The target was a GntR-family bacterial regulatory protein from Streptococcus urinalis.

Target sequence: MEERNAITQYEQLALLIAKKIAKGQFKEHEKLNPIPKIGDEYSVSRETARKGLKLLESHGVLDFKHGSGVTVASSANAERFINLYQNIVAFTEIQHKISDSIEEQKSYLGELSSLYSHLIDETNE

Starting binder sequence: MSREEKIKKLLKIYERKIKEQEEYANEFYEKMKNKEEPDKKEVKKFVKRIEEFNKENQKIKEKLLKLLQ

Structure prediction before any mutation:
Amino acid sequence: MEERNAITQYEQLALLIAKKIAKGQFKEHEKLNPIPKIGDEYSVSRETARKGLKLLESHGVLDFKHGSGVTVASSANAERFINLYQNIVAFTEIQHKISDSIEEQKSYLGELSSLYSHLIDETNE
Amino acid sequence: MSREEKIKKLLKIYERKIKEQEEYANEFYEKMKNKEEPDKKEVKKFVKRIEEFNKENQKIKEKLLKLLQ
Repeated sequence: MEERNAITQYEQLALLIAKKIAKGQFKEHEKLNPIPKIGDEYSVSRETARKGLKLLESHGVLDFKHGSGVTVASSANAERFINLYQNIVAFTEIQHKISDSIEEQKSYLGELSSLYSHLIDETNE
Repeated sequence: MSREEKIKKLLKIYERKIKEQEEYANEFYEKMKNKEEPDKKEVKKFVKRIEEFNKENQKIKEKLLKLLQ
């Protein structure tokens, strides 16, 4: 179950915020809510909210002002961030499906090997 | 070649084919690990080859089932 998540909770939050920026819900240079309020808005911990915003800063989407809060740095970078993370999510989902299929085939090989052993009264070598 | 020997041979081939598919997949994943953005064309080619592995493996499985039943 845990291996099914393509991206972390803070990455999911970052993607949601980047989408709002790209749609024009926040304009360039607009100040975002304080981190505690963002945590409440998105039902995540303050640590998760901070990690999500820091990820966006590292991609040039947000700008952290010393003691002054967090502002939108670039809507174009928000669009690039969205494209990058959507591709990561899509590829990770493909990886999970292929890994599951290979594990299924390994399991079936085991069943066939067991059937063969019972038919000829041999143990696995 | 006896029925028993045919089954044993096919089980080894099936096991080898599954390992080849897994190694191919893992090599691709390692290649993509160092890139920030997956190349869509490369991913599409990769998925297509994986589907070919699945078809090949299914044929071996069907042969085994016939021999075991």

All structures, and all gains, losses and neutral effects, were computed rather than measured.

The first mutant was Leu11→Gly, in the binder's first helix, where leucine lay against target Leu112, Ser113 and Tyr116. Its predicted affinity was far lower than that of the starting design, which remained the current lead. The complex could not be modelled with confidence. Glycine probably emptied a hydrophobic contact and loosened the helix as well.

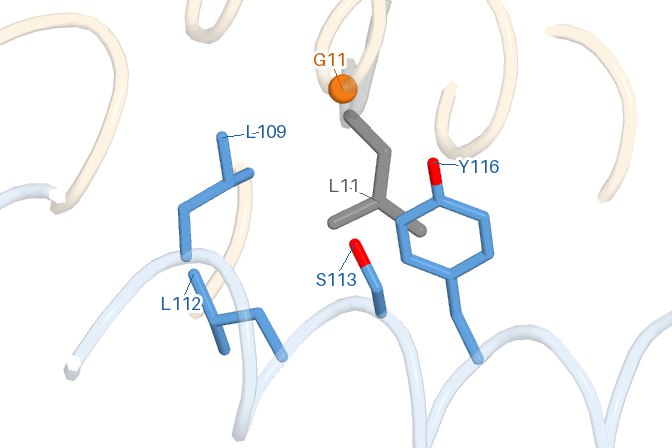
Leu11→Gly near target Leu112, Ser113 and Tyr116, with the old side chain gray, the new one orange and target residues blue. The close-ups each come from a single predicted structure, whose polar contacts are dashed; the text counts only contacts that most of the models share.

Tyr29→His changed a first-helix ring that rested on target Gln95. The swap was predicted to hinder binding severely. Histidine hydrogen-bonded to Gln95, but binder Leu11 lost target Ser113 and binder Pro38 lost target Phe91. The new bond apparently could not replace the larger ring's packing.

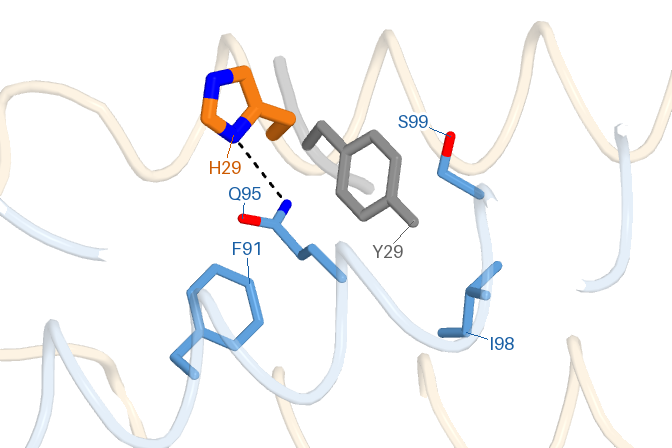
Tyr29→His beside target Phe91 and Gln95.

In Arg3→Tyr/Pro38→Glu, the arginine had grazed target Leu119, while the proline, in the loop between the helices, had met target Asn87 and Phe91. Predicted binding fell sharply. Tyr3 found no stable partner, Glu38 kept only Asn87, and binder Glu37 lost target Leu84. Trading a rigid, nonpolar ring for a charge may have hurt, though neither swap was tested alone.

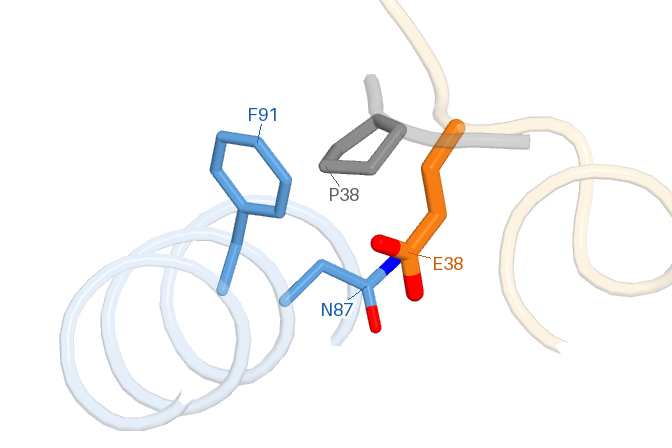
Pro38→Glu beside target Asn87 and Phe91.

Glu15→Trp replaced a first-helix residue touching target Leu109. This mutant's computed affinity was lower than the current lead's. Tryptophan reached target Lys106 as well as Leu109, but binder Tyr14 and Ile18 lost contacts, and binder Gln21 lost its hydrogen bond to target Gln105. The bulky ring probably disturbed its neighbours' fit.

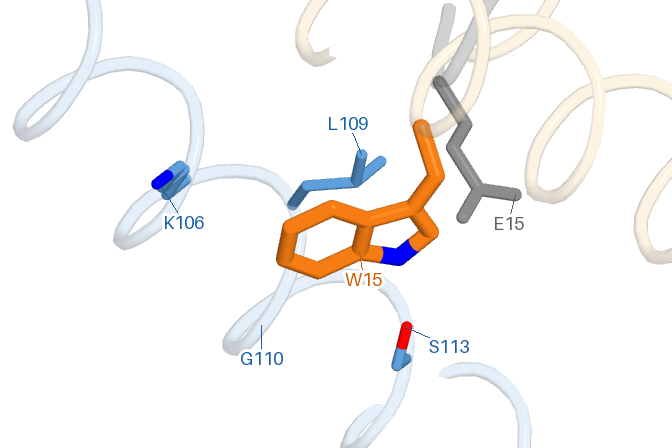
Glu15→Trp near target Lys106 and Leu109.

Met32→Gln altered a side chain late in the first helix that leaned on target Phe91. The swap helped predicted binding, and this mutant became the current lead. Glutamine touched the same ring, so the contacts did not explain the gain.

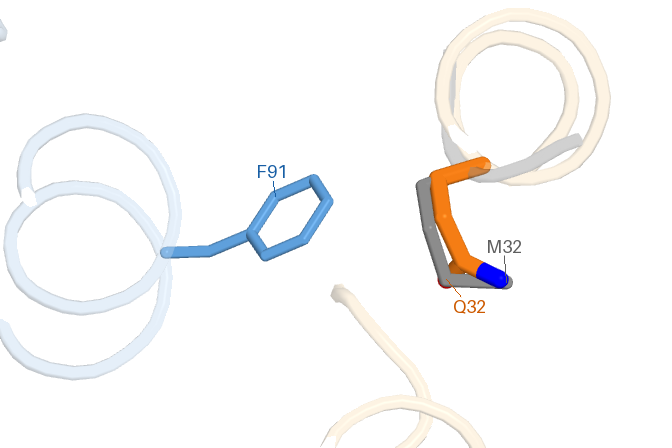
Met32→Gln next to target Phe91.

Lys61→Met came in the second helix, where lysine lay along target Tyr108. Modelled binding dropped far below the current lead's. Methionine kept Tyr108 and added target Leu112, while binder Glu36 lost target Leu84. Lysine's charged tip may have mattered, since such groups can interact favorably with aromatic rings.

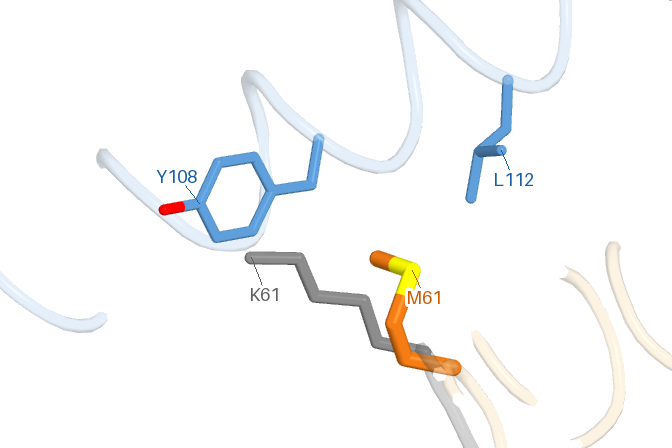
Lys61→Met near target Tyr108 and Leu112.

Glu37→Gly removed a loop side chain that touched target Leu84 and hydrogen-bonded to target Asn87. Predicted affinity was about the same, and the swap was not kept. Glycine only brushed target Leu84 and Ile88, but binder Pro38 picked up Asn87, perhaps offsetting the loss.

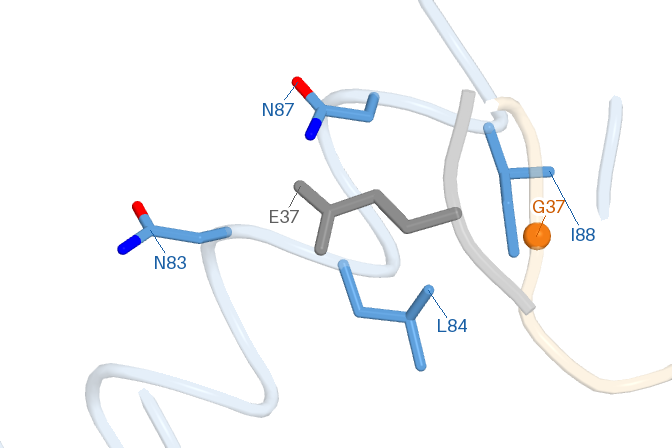
Glu37→Gly near target Leu84, Asn87 and Ile88.

Gln21→Met changed a first-helix residue that touched target Ile102 and hydrogen-bonded to target Gln105. The swap hindered binding in the prediction. Methionine preserved the Ile102 contact but not the bond, and binder Tyr29 lost target Phe91. The amide was probably needed to satisfy Gln105, a polar group among hydrophobic neighbours.

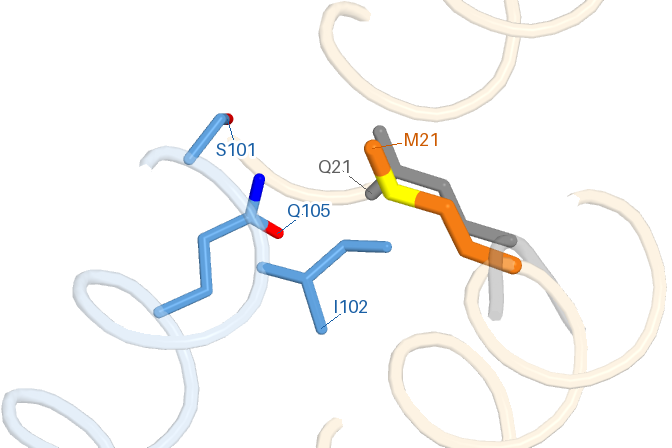
Gln21→Met beside target Ile102 and Gln105.

Leu65→Val shortened a second-helix residue in marginal contact with target Tyr108 and Leu112. Computed binding stayed roughly flat, and the current lead stood. Valine still skimmed Leu112, and there seemed to have been little packing to lose.

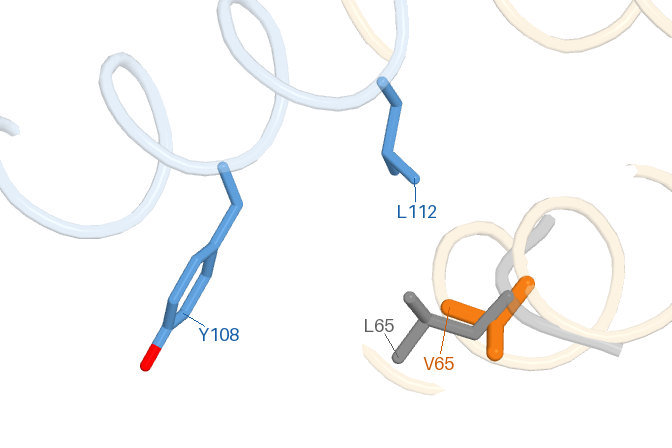
Leu65→Val near target Tyr108 and Leu112.

Lys61→Ile/Leu65→Ile combined swaps at the lysine on target Tyr108 and the leucine at the edge of Tyr108 and Leu112. Predicted affinity was far lower than the current lead's. Ile61 only glanced off the target, and Ile65 had no lasting contact. Target Gln105 exchanged its hydrogen bond with binder Gln21 for one with Tyr14. The result fit a need for lysine at 61, although Ile65 could have contributed.

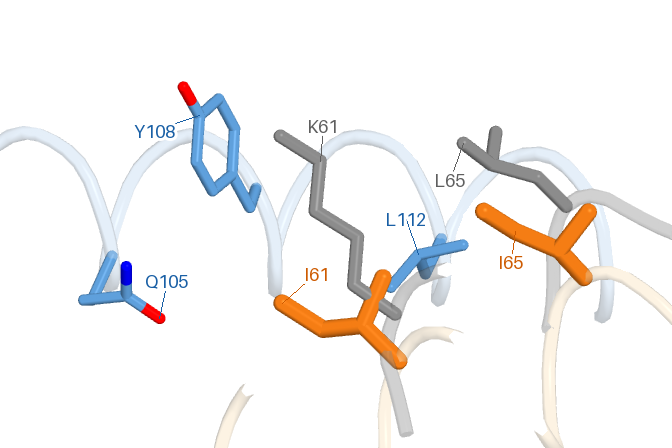
Lys61→Ile/Leu65→Ile near target Gln105, Tyr108 and Leu112.

Glu37→Gly/Lys40→Met changed the loop glutamate on target Leu84 and Asn87, along with a lysine early in the second helix that just reached target Asn83 and Asn87. The pair was predicted to help binding and joined Gln32 in the current lead. Met40 and Pro38 both settled against Asn87, while Gly37 only grazed Leu84. Because Gly37 alone had been neutral, the gain probably came from methionine's closer packing, possibly with help from a more flexible loop.

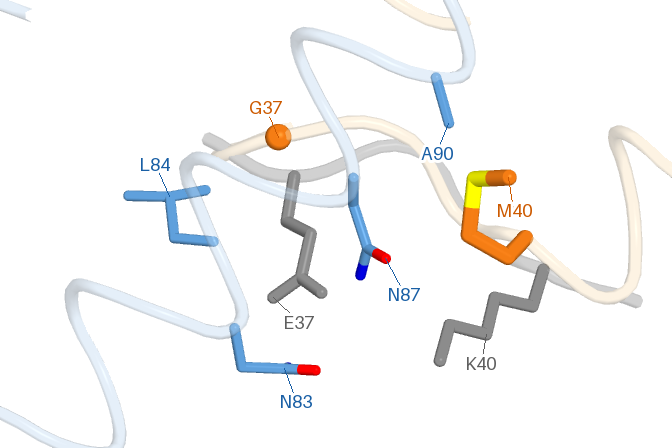
Glu37→Gly/Lys40→Met near target Asn83, Leu84 and Asn87.

Ile18→Tyr/Phe46→Trp enlarged one residue on each helix. The isoleucine had spanned target Gln105, Lys106 and Leu109, and the phenylalanine had sat on target Ile98. Modelled binding went down. Trp46 spread across target Phe91, Ile94, Gln95 and Ile98, but Tyr18 held only Gln105, and binder Asn54 lost its hydrogen bond to that residue. Either ring might have shifted the fit.

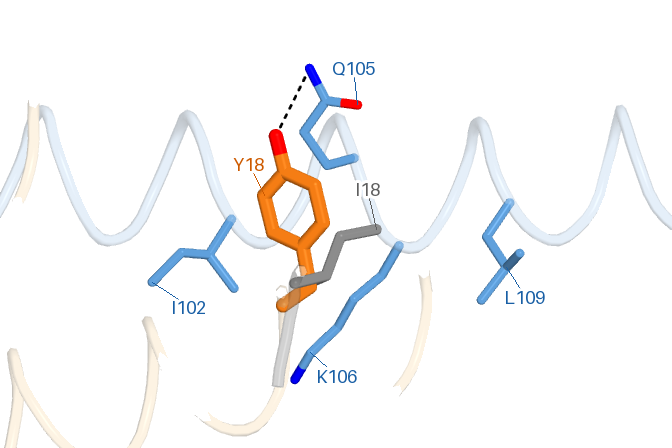
Ile18→Tyr near target Gln105, Lys106 and Leu109.

Glu22→Ala/Ala25→Leu lay in the first helix. The glutamate had touched target Ile102 and formed a salt bridge with target Lys106, despite the like charge of target Glu103 nearby, and the alanine had skimmed target Ile98 and Ile102. Predicted affinity was much lower. Ala22 kept only Ile102, Leu25 pressed against target Gln95, Ile98, Ser99 and Ile102, and binder Val47 lost target Ile94. The missing salt bridge, crowding by leucine, or both could have been responsible.

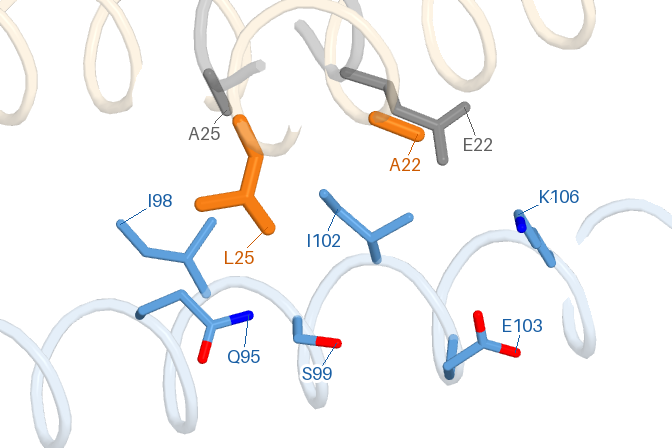
Glu22→Ala/Ala25→Leu near target Ile98, Ile102, Glu103 and Lys106.

Leu64→Met replaced a second-helix contact with target Leu112. The swap was essentially neutral for predicted binding and was left out. Methionine, similarly hydrophobic, apparently filled the same role, although binder Leu68 slipped off Leu112.

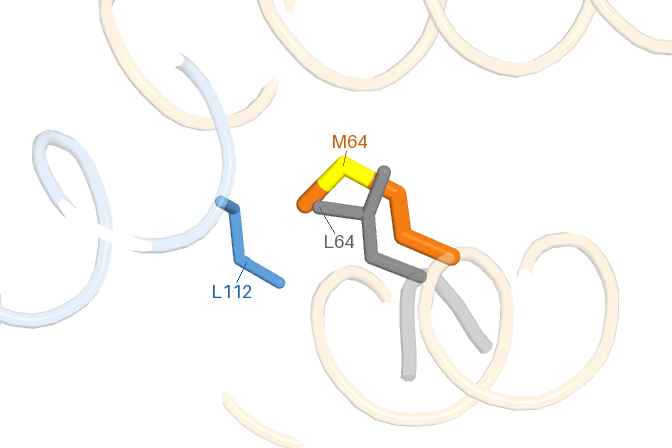
Leu64→Met next to target Leu112.

Tyr14→Phe took the hydroxyl off a first-helix ring lying against target Leu109 and Leu112. Computed binding was about level, so tyrosine stayed. Phenylalanine made both contacts, suggesting that the ring did the work.

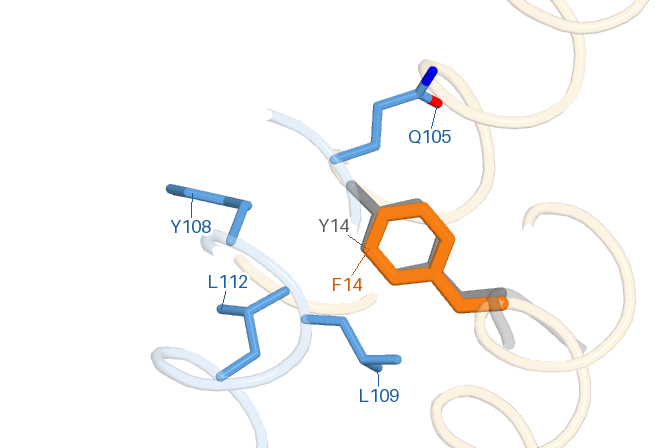
Tyr14→Phe beside target Leu109 and Leu112.

Phe28→Leu/Gly37→Val changed a first-helix ring resting on target Phe91 and the loop glycine at the fringe of target Leu84. Predicted affinity was lower than the current lead's. Leu28 made no consistent contact, Val37 only brushed target Leu84 and Ile88, and binder Tyr29 also lost Phe91. Weaker aromatic packing was a plausible cause, but valine could also have constrained the loop.

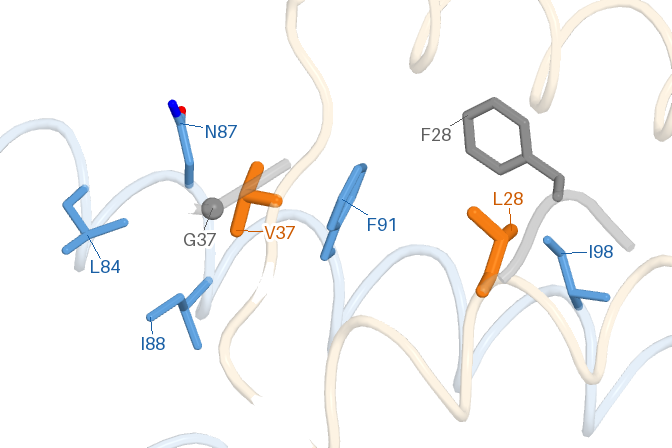
Phe28→Leu/Gly37→Val near target Leu84, Ile88 and Phe91.

Arg3→Trp/Lys8→Tyr put rings near the binder's N terminus, where arginine now touched target Leu119 and lysine touched target Tyr116. The pair made little difference to predicted binding and was not adopted. Both rings kept the same partners, and binder Glu36 regained target Leu84. The long stems of the original side chains may already have supplied enough packing.

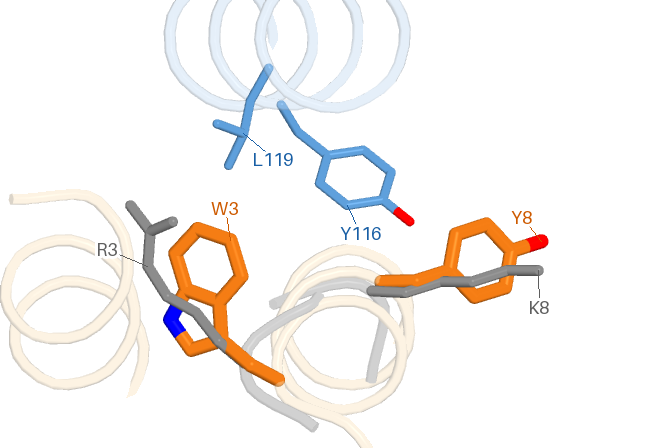
Arg3→Trp/Lys8→Tyr beside target Tyr116 and Leu119.

Leu68→Phe enlarged a residue at the end of the second helix that met target Leu112, Leu115 and Tyr116. Modelled binding held about steady, and the current lead was unchanged. Phenylalanine touched the same residues, so this spot seemed to accept either hydrophobic shape.

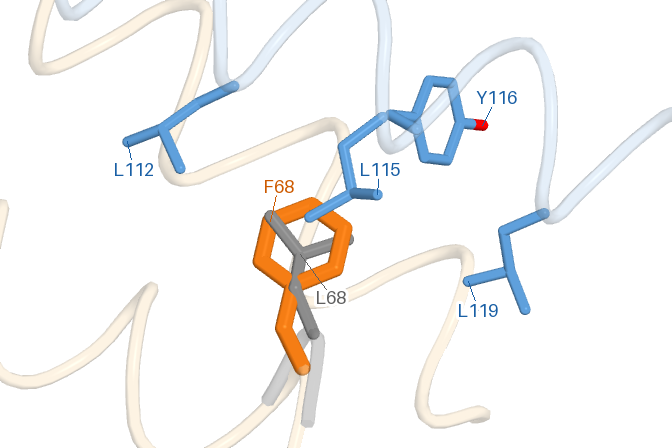
Leu68→Phe near target Leu112, Leu115 and Tyr116.

The best design overall carried Met32→Gln/Glu37→Gly/Lys40→Met. It was predicted to bind far better than the starting design, and its interface was modelled with confidence.

Final binder sequence: MSREEKIKKLLKIYERKIKEQEEYANEFYEKQKNKEGPDMKEVKKFVKRIEEFNKENQKIKEKLLKLLQ

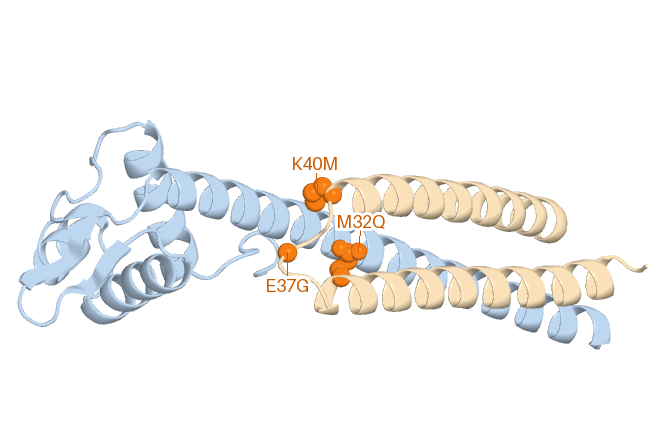
The whole final complex, with the target pale blue, the binder pale orange and side chains that differ from the start as orange spheres.

The predictions favored a binder that covered the target's long helical face with well-fitted hydrophobic side chains while keeping a few polar partners. Around target Leu109, Leu112 and Tyr116, that meant leucine at binder position 11, tyrosine or phenylalanine at 14, leucine or methionine at 64, and leucine or phenylalanine at 68. In the middle, the favored design had Ile18 against target Leu109 and Phe46 and Ile50 against target Ile98. Its Gln21, Asn54 and Asn57 hydrogen-bonded to target Gln105, Glu22 paired with target Lys106, and Lys61 lay along target Tyr108. Near the loop, the predictions favored Phe28, Tyr29, Gln32 and Pro38 around target Phe91, and Met40 against target Asn87 with Gly37 alongside.

They disfavored glycine at binder position 11, histidine at 29, tryptophan at 15, and hydrophobic replacements for Gln21 or Lys61. Extra bulk at 18, 25 or 46 also looked risky, though it was tested only in paired swaps. New contacts were a poor guide in themselves, since several larger side chains touched more of the target in mutants whose predicted binding fell.